Client: Which surface of this bacterial toxin does my antibody Fv cover?

The target is MSRADFTVVLSELAALDLADILQYTLEQWGERQMNLYAAKLNRGVRQLAANPQLGKPREDWFPGCRCFPVEHHLALYAVVEHEVRIARFFHERVDVPRHLP

The starting Fv is VH: EVQLQESGPSLVKPSQTLSLTCSVTGDSITKRGRSWIRKFPGNKLEYMGYIASNGDTLYHPSLKSRISITRDTSKNQYYLQLNSVTTEDTATYYCARGQLDYWGQGTSVTVSS VL: DIVLTQSPATLSVTPGDSVSLSCRASQSNLFFLHWYQQKSHESPRLLIKYAKSRESGIPSRFSGSGSGTDFTLSINSVETEDFGMYFCQQVLDELYTFGGGTKLEIK

Backbone model:
Amino acid sequence: MSRADFTVVLSELAALDLADILQYTLEQWGERQMNLYAAKLNRGVRQLAANPQLGKPREDWFPGCRCFPVEHHLALYAVVEHEVRIARFFHERVDVPRHLP
Amino acid sequence: EVQLQESGPSLVKPSQTLSLTCSVTGDSITKRGRSWIRKFPGNKLEYMGYIASNGDTLYHPSLKSRISITRDTSKNQYYLQLNSVTTEDTATYYCARGQLDYWGQGTSVTVSS
Amino acid sequence: DIVLTQSPATLSVTPGDSVSLSCRASQSNLFFLHWYQQKSHESPRLLIKYAKSRESGIPSRFSGSGSGTDFTLSINSVETEDFGMYFCQQVLDELYTFGGGTKLEIK
Repeated sequence: MSRADFTVVLSELAALDLADILQYTLEQWGERQMNLYAAKLNRGVRQLAANPQLGKPREDWFPGCRCFPVEHHLALYAVVEHEVRIARFFHERVDVPRHLP
Repeated sequence: EVQLQESGPSLVKPSQTLSLTCSVTGDSITKRGRSWIRKFPGNKLEYMGYIASNGDTLYHPSLKSRISITRDTSKNQYYLQLNSVTTEDTATYYCARGQLDYWGQGTSVTVSS
Repeated sequence: DIVLTQSPATLSVTPGDSVSLSCRASQSNLFFLHWYQQKSHESPRLLIKYAKSRESGIPSRFSGSGSGTDFTLSINSVETEDFGMYFCQQVLDELYTFGGGTKLEIK
């Protein structure tokens, strides 16, 4: 049985995280590297849309939380109904509990 | 504050070269990429290409044989050349910063005999 | 190459109405899409980055939503200064492309 890809929804904070990540990449390495990184992030998130169970459960961070590494970042998300709701994008070296409410 | 301003002729004859200048203040043109965009009659926008912070260029494939984007870092200016123009090139031309967060005012160019 | 199709081409409304403008991508673009406003005799103004992130100084009545192939710009309670053209832009491919635009006009 095939199932249509899940809808990906960004929280406001996740959209700001994304904008910050790409702005930082732009400033450090220029437009070409920013575009390449955006394409890599897109491919990683597309994997989640196709298979939302790829992330590891992290109920200890928040109820329903899963985390999935995408390049040098970690997508924190939950699956609700047919949506992948991305809460945050953190750098892979961030101590996540210190940056959650 | 970042400002961009286009300058150049408002009328160009078919088969000639359209040459435009973008003068930039408040920002160095070597810190960010710089783009040219045009808006045709009928409100269609076309991204023409850009010159990256390191000087590399990237051009829309439909224009690649006719377009050149260059810069003069000492004047903080960058330039558009579009060769062999036709009436189809009649448009308002904009310069913009690479992520299109700052735009010039636009300059109207008519290609006509 | 990603083609963006905006609809409707023209949307006539009365100030105070809430509206939604559609942008559909020919290929999945997830959230790599920007929205611009262009009023008469002005240059384009960036409103929304990455489908949902409002640019600094943009009023909260503007919001973006959607992902993949279907994107929406919503204006809650249109004000008189909001009339003009609205364009979407894909930002995944480094040779950016724009939608054909939606004209928001007074009814």

Consultant: A mostly helical face, with hydrophobic Leu18, Leu22 and Leu26 and polar Glu31, Asn35 and Asn42, plus an adjoining strand. VL makes most of the contacts, while VH sits near target Leu26 and Glu31. Numbering is sequential along each chain. All structures and binding effects here are computed from models, not measured.

Client: Taking the best design so far as each trial's parent, what does VL Ser53→Ile do?

Consultant: It is expected to be a much stronger binder and becomes the parent. Serine in this CDR-L2 position touches target Ala15; isoleucine also reaches Leu16, probably covering hydrophobic surface that a small polar side chain leaves exposed.

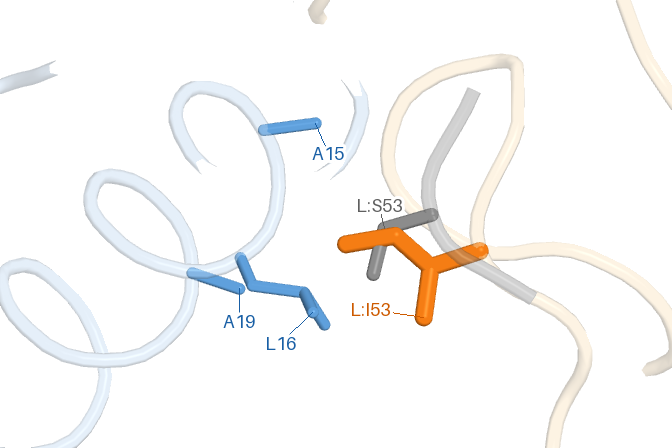
VL Ser53→Ile, old side chain gray and new orange, with target Ala15, Leu16 and Ala19 in blue. These views use one predicted model apiece and draw its polar contacts as dashes; some don't hold up in repeat predictions, and the text doesn't count them.

Client: And VH Leu58→Tyr/VL Phe32→Arg?

Consultant: The pair is computed to be favorable and is carried forward. In CDR-L1, arginine keeps phenylalanine's contacts with target Leu22 and Ala38, trading Asn42 for a hydrogen bond to Asn35. VL Ser28 gains hydrogen bonds to target Asn42. Neither residue at VH 58 steadily touches the target, but the edits' effects cannot be separated.

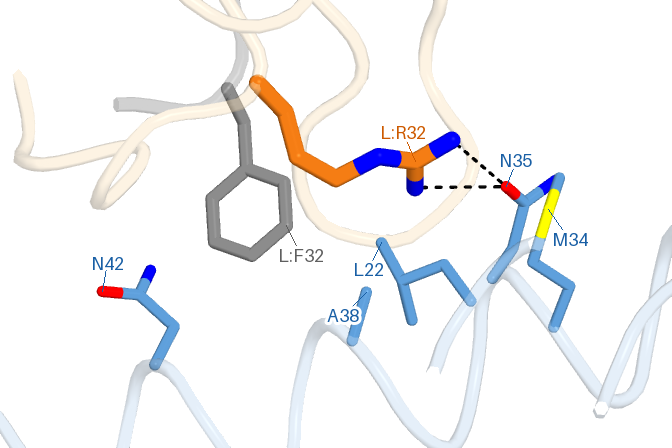
VL Phe32→Arg with target Leu22, Asn35, Ala38 and Asn42.

Client: What about VL Leu30→Ile?

Consultant: That is expected to be a weaker binder, so the parent stays. Leucine nestles among target Leu10, Leu18, Leu41, Asn42 and Val45, its backbone hydrogen-bonding to Asn42. Isoleucine retains only Val45, suggesting that branching nearer the backbone fits this hollow poorly.

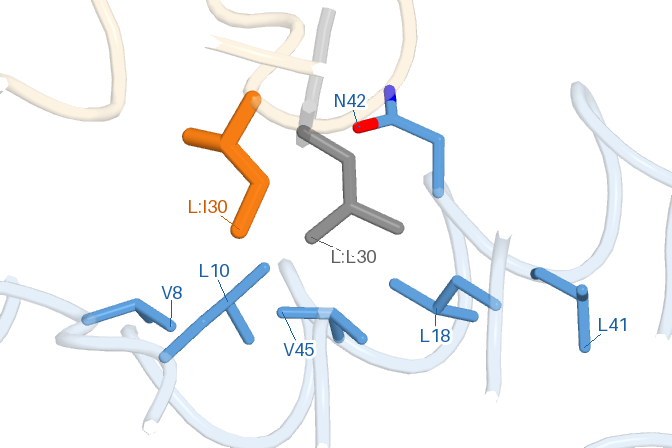
VL Leu30→Ile with target Leu10, Leu18, Leu41, Asn42 and Val45.

Client: How does VL Arg32→Met/VL Lys52→Val fare?

Consultant: It is computed to be unfavorable and is dropped. Methionine lies against target Ala38, Ala39 and Asn42 without arginine's bond to Asn35, and valine loses lysine's hydrogen bond to the target Leu10 backbone. The Fv also shifts, which further obscures each edit's role.

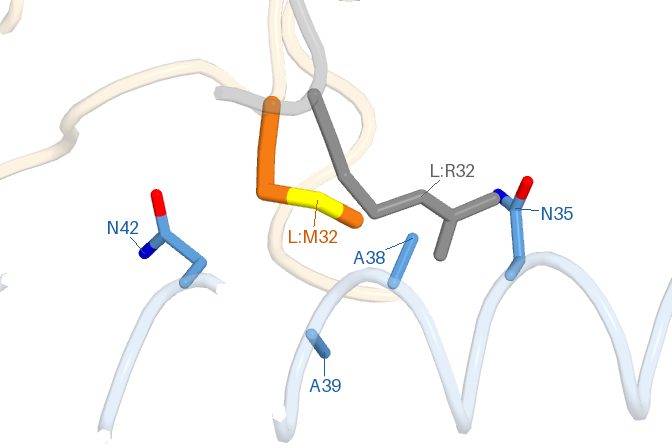
VL Arg32→Met, the old binder overlaid on the new pose, with target Asn35, Ala38, Ala39 and Asn42.

Client: What happens with VH Ser53→Gly/VL Val91→Met?

Consultant: The combination is predicted to be damaging, and the parent stands. The backbone hydrogen bond between VH 53 and target Glu31 disappears. Methionine presses on target Asn35, which valine only grazes, while VL Tyr96 loses its hydrogen bond there. The added packing may not repay those polar losses.

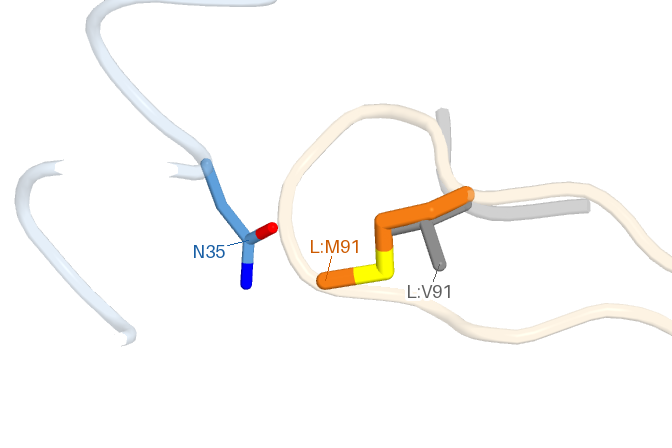
VL Val91→Met beside target Asn35.

Client: And VL Glu94→Lys/VL Tyr96→Phe, in CDR-L3?

Consultant: This is predicted to be severely damaging and is discarded. In the parent, Glu94 forms a salt bridge with target Arg32, and Tyr96 hydrogen-bonds to target Asn35. The variant cannot be placed reliably, so its contacts are unknown; charge repulsion and the missing hydroxyl are both plausible causes.

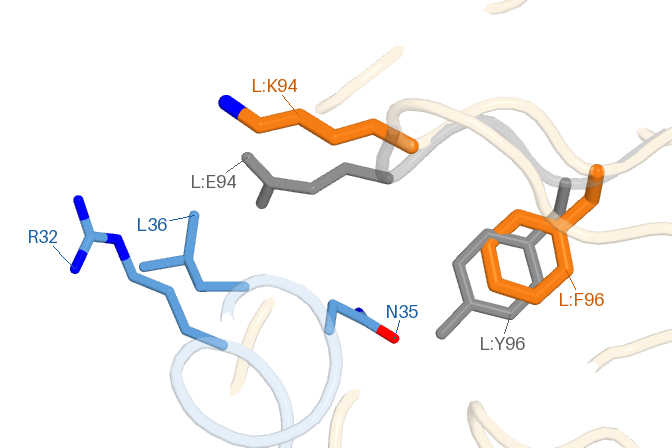
VL Glu94→Lys/VL Tyr96→Phe with target Arg32, Asn35 and Leu36.

Client: What of VL Asn29→Ile/VL Phe31→Ala?

Consultant: A much weaker binder is expected, so neither edit is kept. Either residue at VL 29 only brushes target Asn42. The Phe31 ring rests on target Leu10, Leu18 and Leu22, which alanine cannot cover, and VL Leu30 loses its hold on target Leu41 and its bond to Asn42. Lost packing is a likely cause.

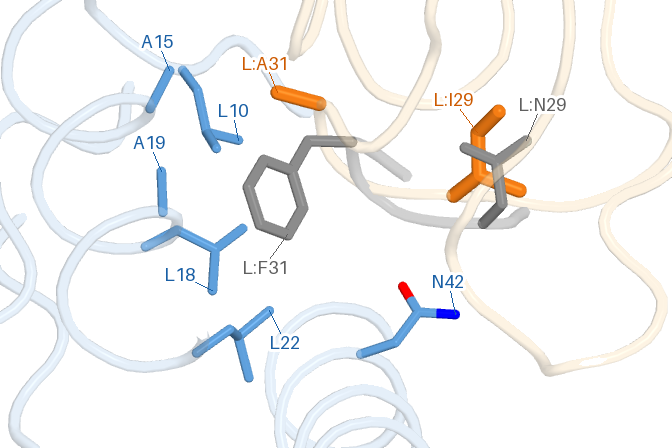
VL Asn29→Ile/VL Phe31→Ala with target Leu10, Leu18, Leu22 and Asn42.

Client: How about VH Gly33→Ala/VL Ile53→Lys?

Consultant: Together they are computed to be unfavorable and are set aside. In CDR-H1, alanine touches target Glu31 but loses glycine's backbone hydrogen bond to it. Lysine gives up isoleucine's contact with target Leu16, and the VL Glu94 salt bridge also goes. Either edit could be responsible.

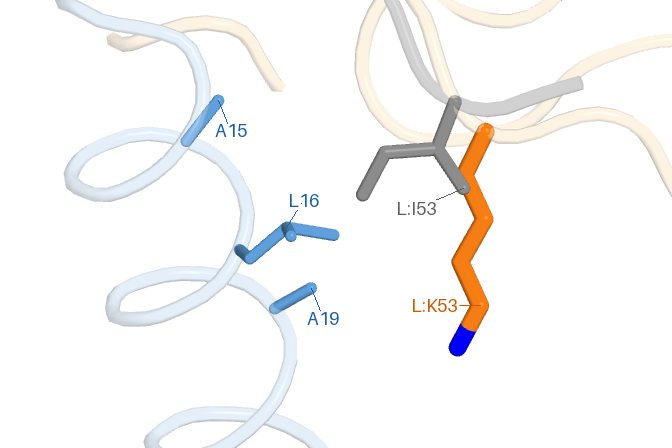
VL Ile53→Lys with target Ala15, Leu16 and Ala19.

Client: And VH Gly98→Phe/VL Phe31→Ala?

Consultant: This is expected to be a stronger binder and becomes the parent. Where glycine makes no steady contact, the new CDR-H3 ring meets target Leu26, Glu31 and Met34, and VH Gln99 gains a hydrogen bond to target Gln23. VL Ala31 again surrenders packing against the target leucines. The VH gains may outweigh that loss, though neither edit is tested alone.

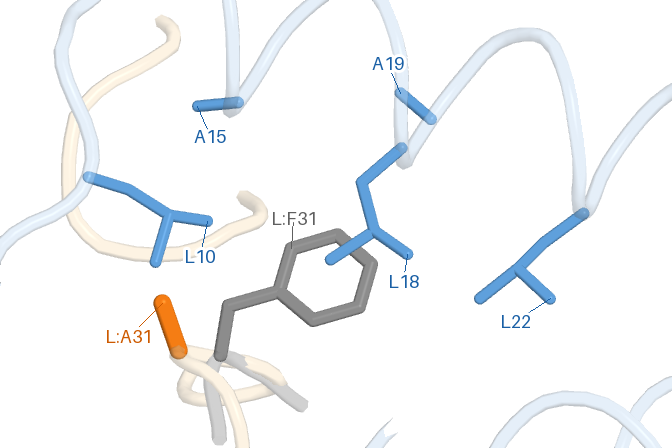
VL Phe31→Ala with target Leu10, Leu18 and Leu22.

Client: What does VL Asn29→Ile/VL Arg32→Phe give?

Consultant: It is predicted to be tolerated, with no real change, so the parent remains. Phenylalanine keeps target Leu22 and Ala38 and adds Leu18, but loses the bond to Asn35, which the VL Leu92 backbone now engages. VL 29 stays peripheral. Gains and losses seem to balance.

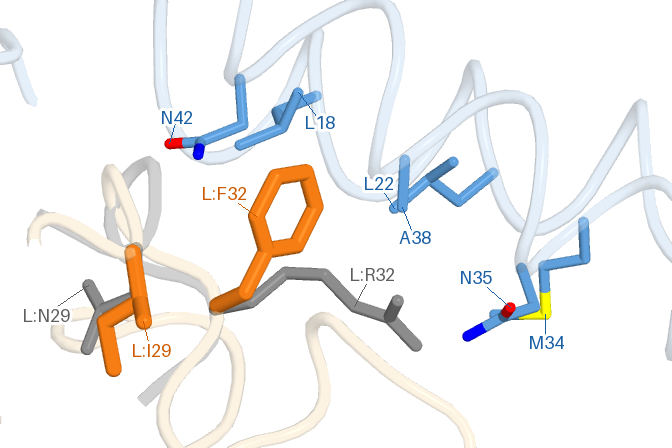
VL Asn29→Ile/VL Arg32→Phe with target Leu18, Leu22, Asn35, Ala38 and Asn42.

Client: And VH Gly33→Arg?

Consultant: The edit is computed to be highly unfavorable and is not adopted. Glycine's backbone bonds to target Glu31, whereas the arginine variant has no dependable binding geometry. Although its charge complements glutamate, there may be no room for the side chain.

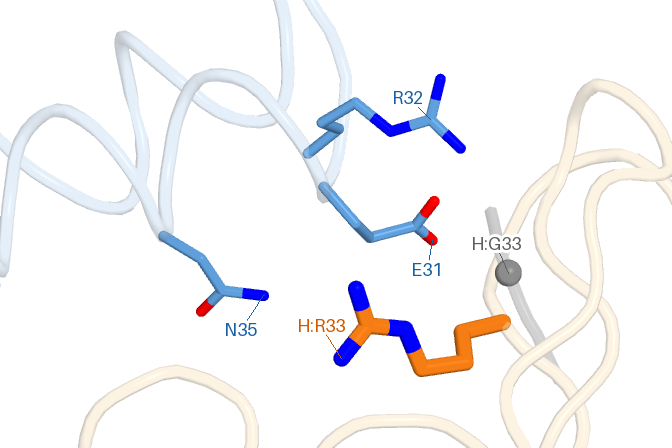
VH Gly33→Arg with target Glu31, Arg32 and Asn35.

Client: What about VH Tyr50→Trp/VL Glu94→Ile?

Consultant: That is expected to be a far weaker binder, leaving the parent in place. Tryptophan keeps tyrosine's contact with target Glu31 and adds Arg32. Isoleucine touches target Asn35 but forfeits the Arg32 salt bridge and the Leu36 contact. Both trials removing this glutamate fare poorly, suggesting its charge matters, though each includes another edit.

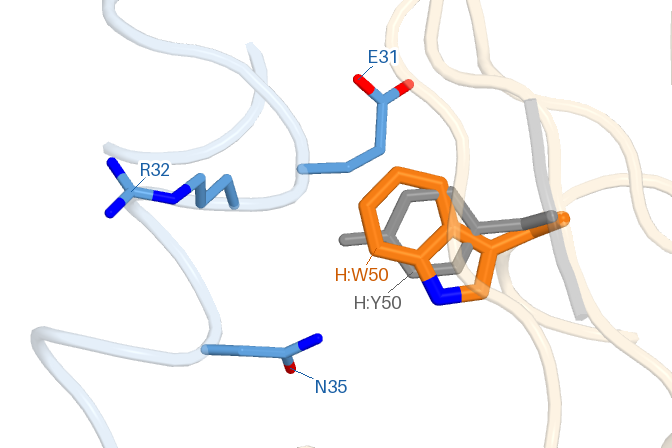
VH Tyr50→Trp with target Glu31, Arg32 and Asn35.

Client: How does VH Arg32→Ile do?

Consultant: It is computed to be about neutral and is not carried forward. Arginine leans on target Leu26, while isoleucine only skims Leu26 and Glu31, so that contact apparently contributes little.

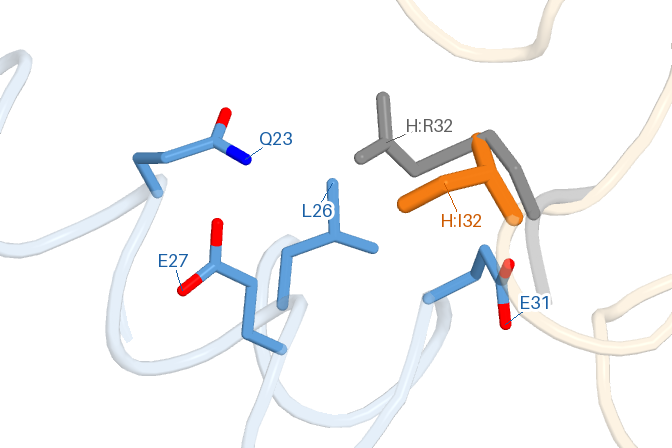
VH Arg32→Ile near target Leu26 and Glu31.

Client: And VH Gly33→Tyr/VL Arg32→Leu?

Consultant: These are predicted to be very damaging and are dropped. Tyrosine contacts target Gly30 and Glu31, but the backbone bonds from VH 33 and VH Ser53 to Glu31 vanish. Leucine keeps target Ala38 and loses Leu22 and Asn35. Crowding at VH 33 would fit the earlier trials, although leucine may share the blame.

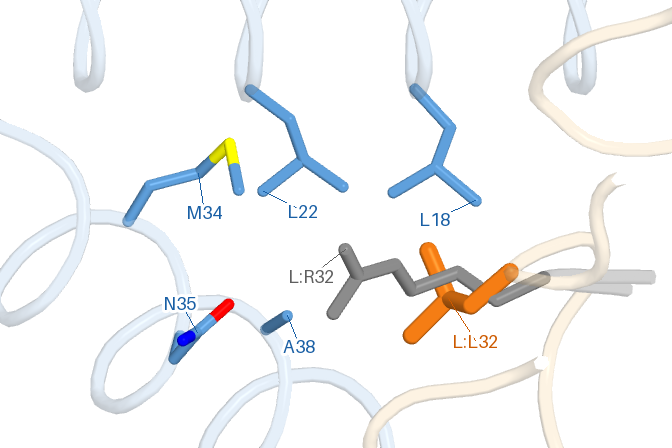
VL Arg32→Leu with target Leu22, Asn35 and Ala38.

Client: What happens with VL Leu30→His?

Consultant: A much weaker binder is expected, and the parent holds. Histidine touches target Asn42, Val45 and Arg46, losing Leu18, Leu41 and the backbone bond to Asn42. The VL Glu94 salt bridge goes too. A polar ring probably suits this hydrophobic hollow badly.

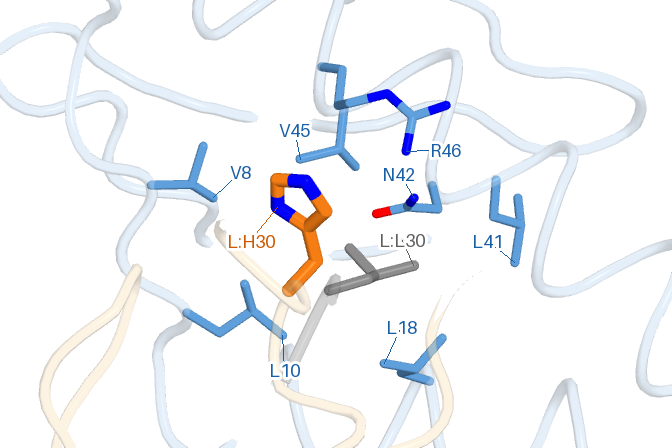
VL Leu30→His with target Leu18, Leu41, Asn42, Val45 and Arg46.

Client: Which design comes out best overall?

Consultant: The one carrying VH Leu58→Tyr/VH Gly98→Phe/VL Phe31→Ala/VL Phe32→Arg/VL Ser53→Ile. It has a confidently modelled interface and is expected to be a much stronger binder than the start.

Its sequence is VH: EVQLQESGPSLVKPSQTLSLTCSVTGDSITKRGRSWIRKFPGNKLEYMGYIASNGDTYYHPSLKSRISITRDTSKNQYYLQLNSVTTEDTATYYCARFQLDYWGQGTSVTVSS VL: DIVLTQSPATLSVTPGDSVSLSCRASQSNLARLHWYQQKSHESPRLLIKYAKIRESGIPSRFSGSGSGTDFTLSINSVETEDFGMYFCQQVLDELYTFGGGTKLEIK

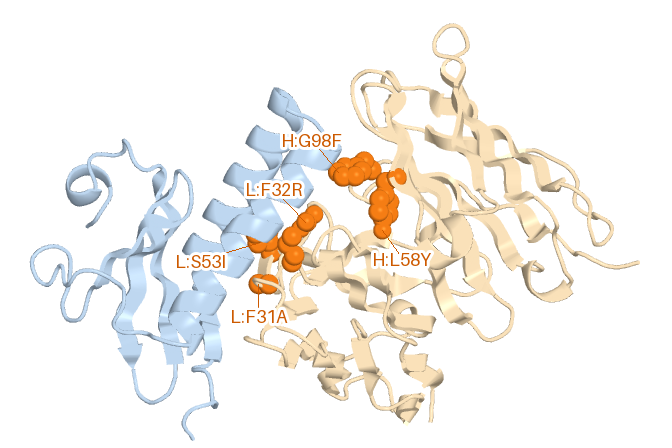
The final complex, target pale blue and binder pale orange, with changed side chains as orange spheres.

Client: So what does this target want from a binder?

Consultant: The predictions favor well-fitted hydrophobic side chains among polar anchors. Single edits support isoleucine at VL 53, against target Ala15 and Leu16, leucine at VL 30, against target Leu18, Leu41 and Val45, and glycine at VH 33, beside target Glu31.

Paired edits suggest, less firmly, an aromatic ring at VH 98 over target Leu26 and Met34, and arginine or phenylalanine at VL 32 across target Leu22 and Ala38. They also favor keeping VL Glu94 for target Arg32, VL Tyr96 for target Asn35, VL Lys52 for the target Leu10 backbone and VH Ser53 for target Glu31.

The predictions argue against enlarging VH 33, placing isoleucine or histidine at VL 30, removing the negative charge at VL 94, or shrinking VL 31 without new packing elsewhere.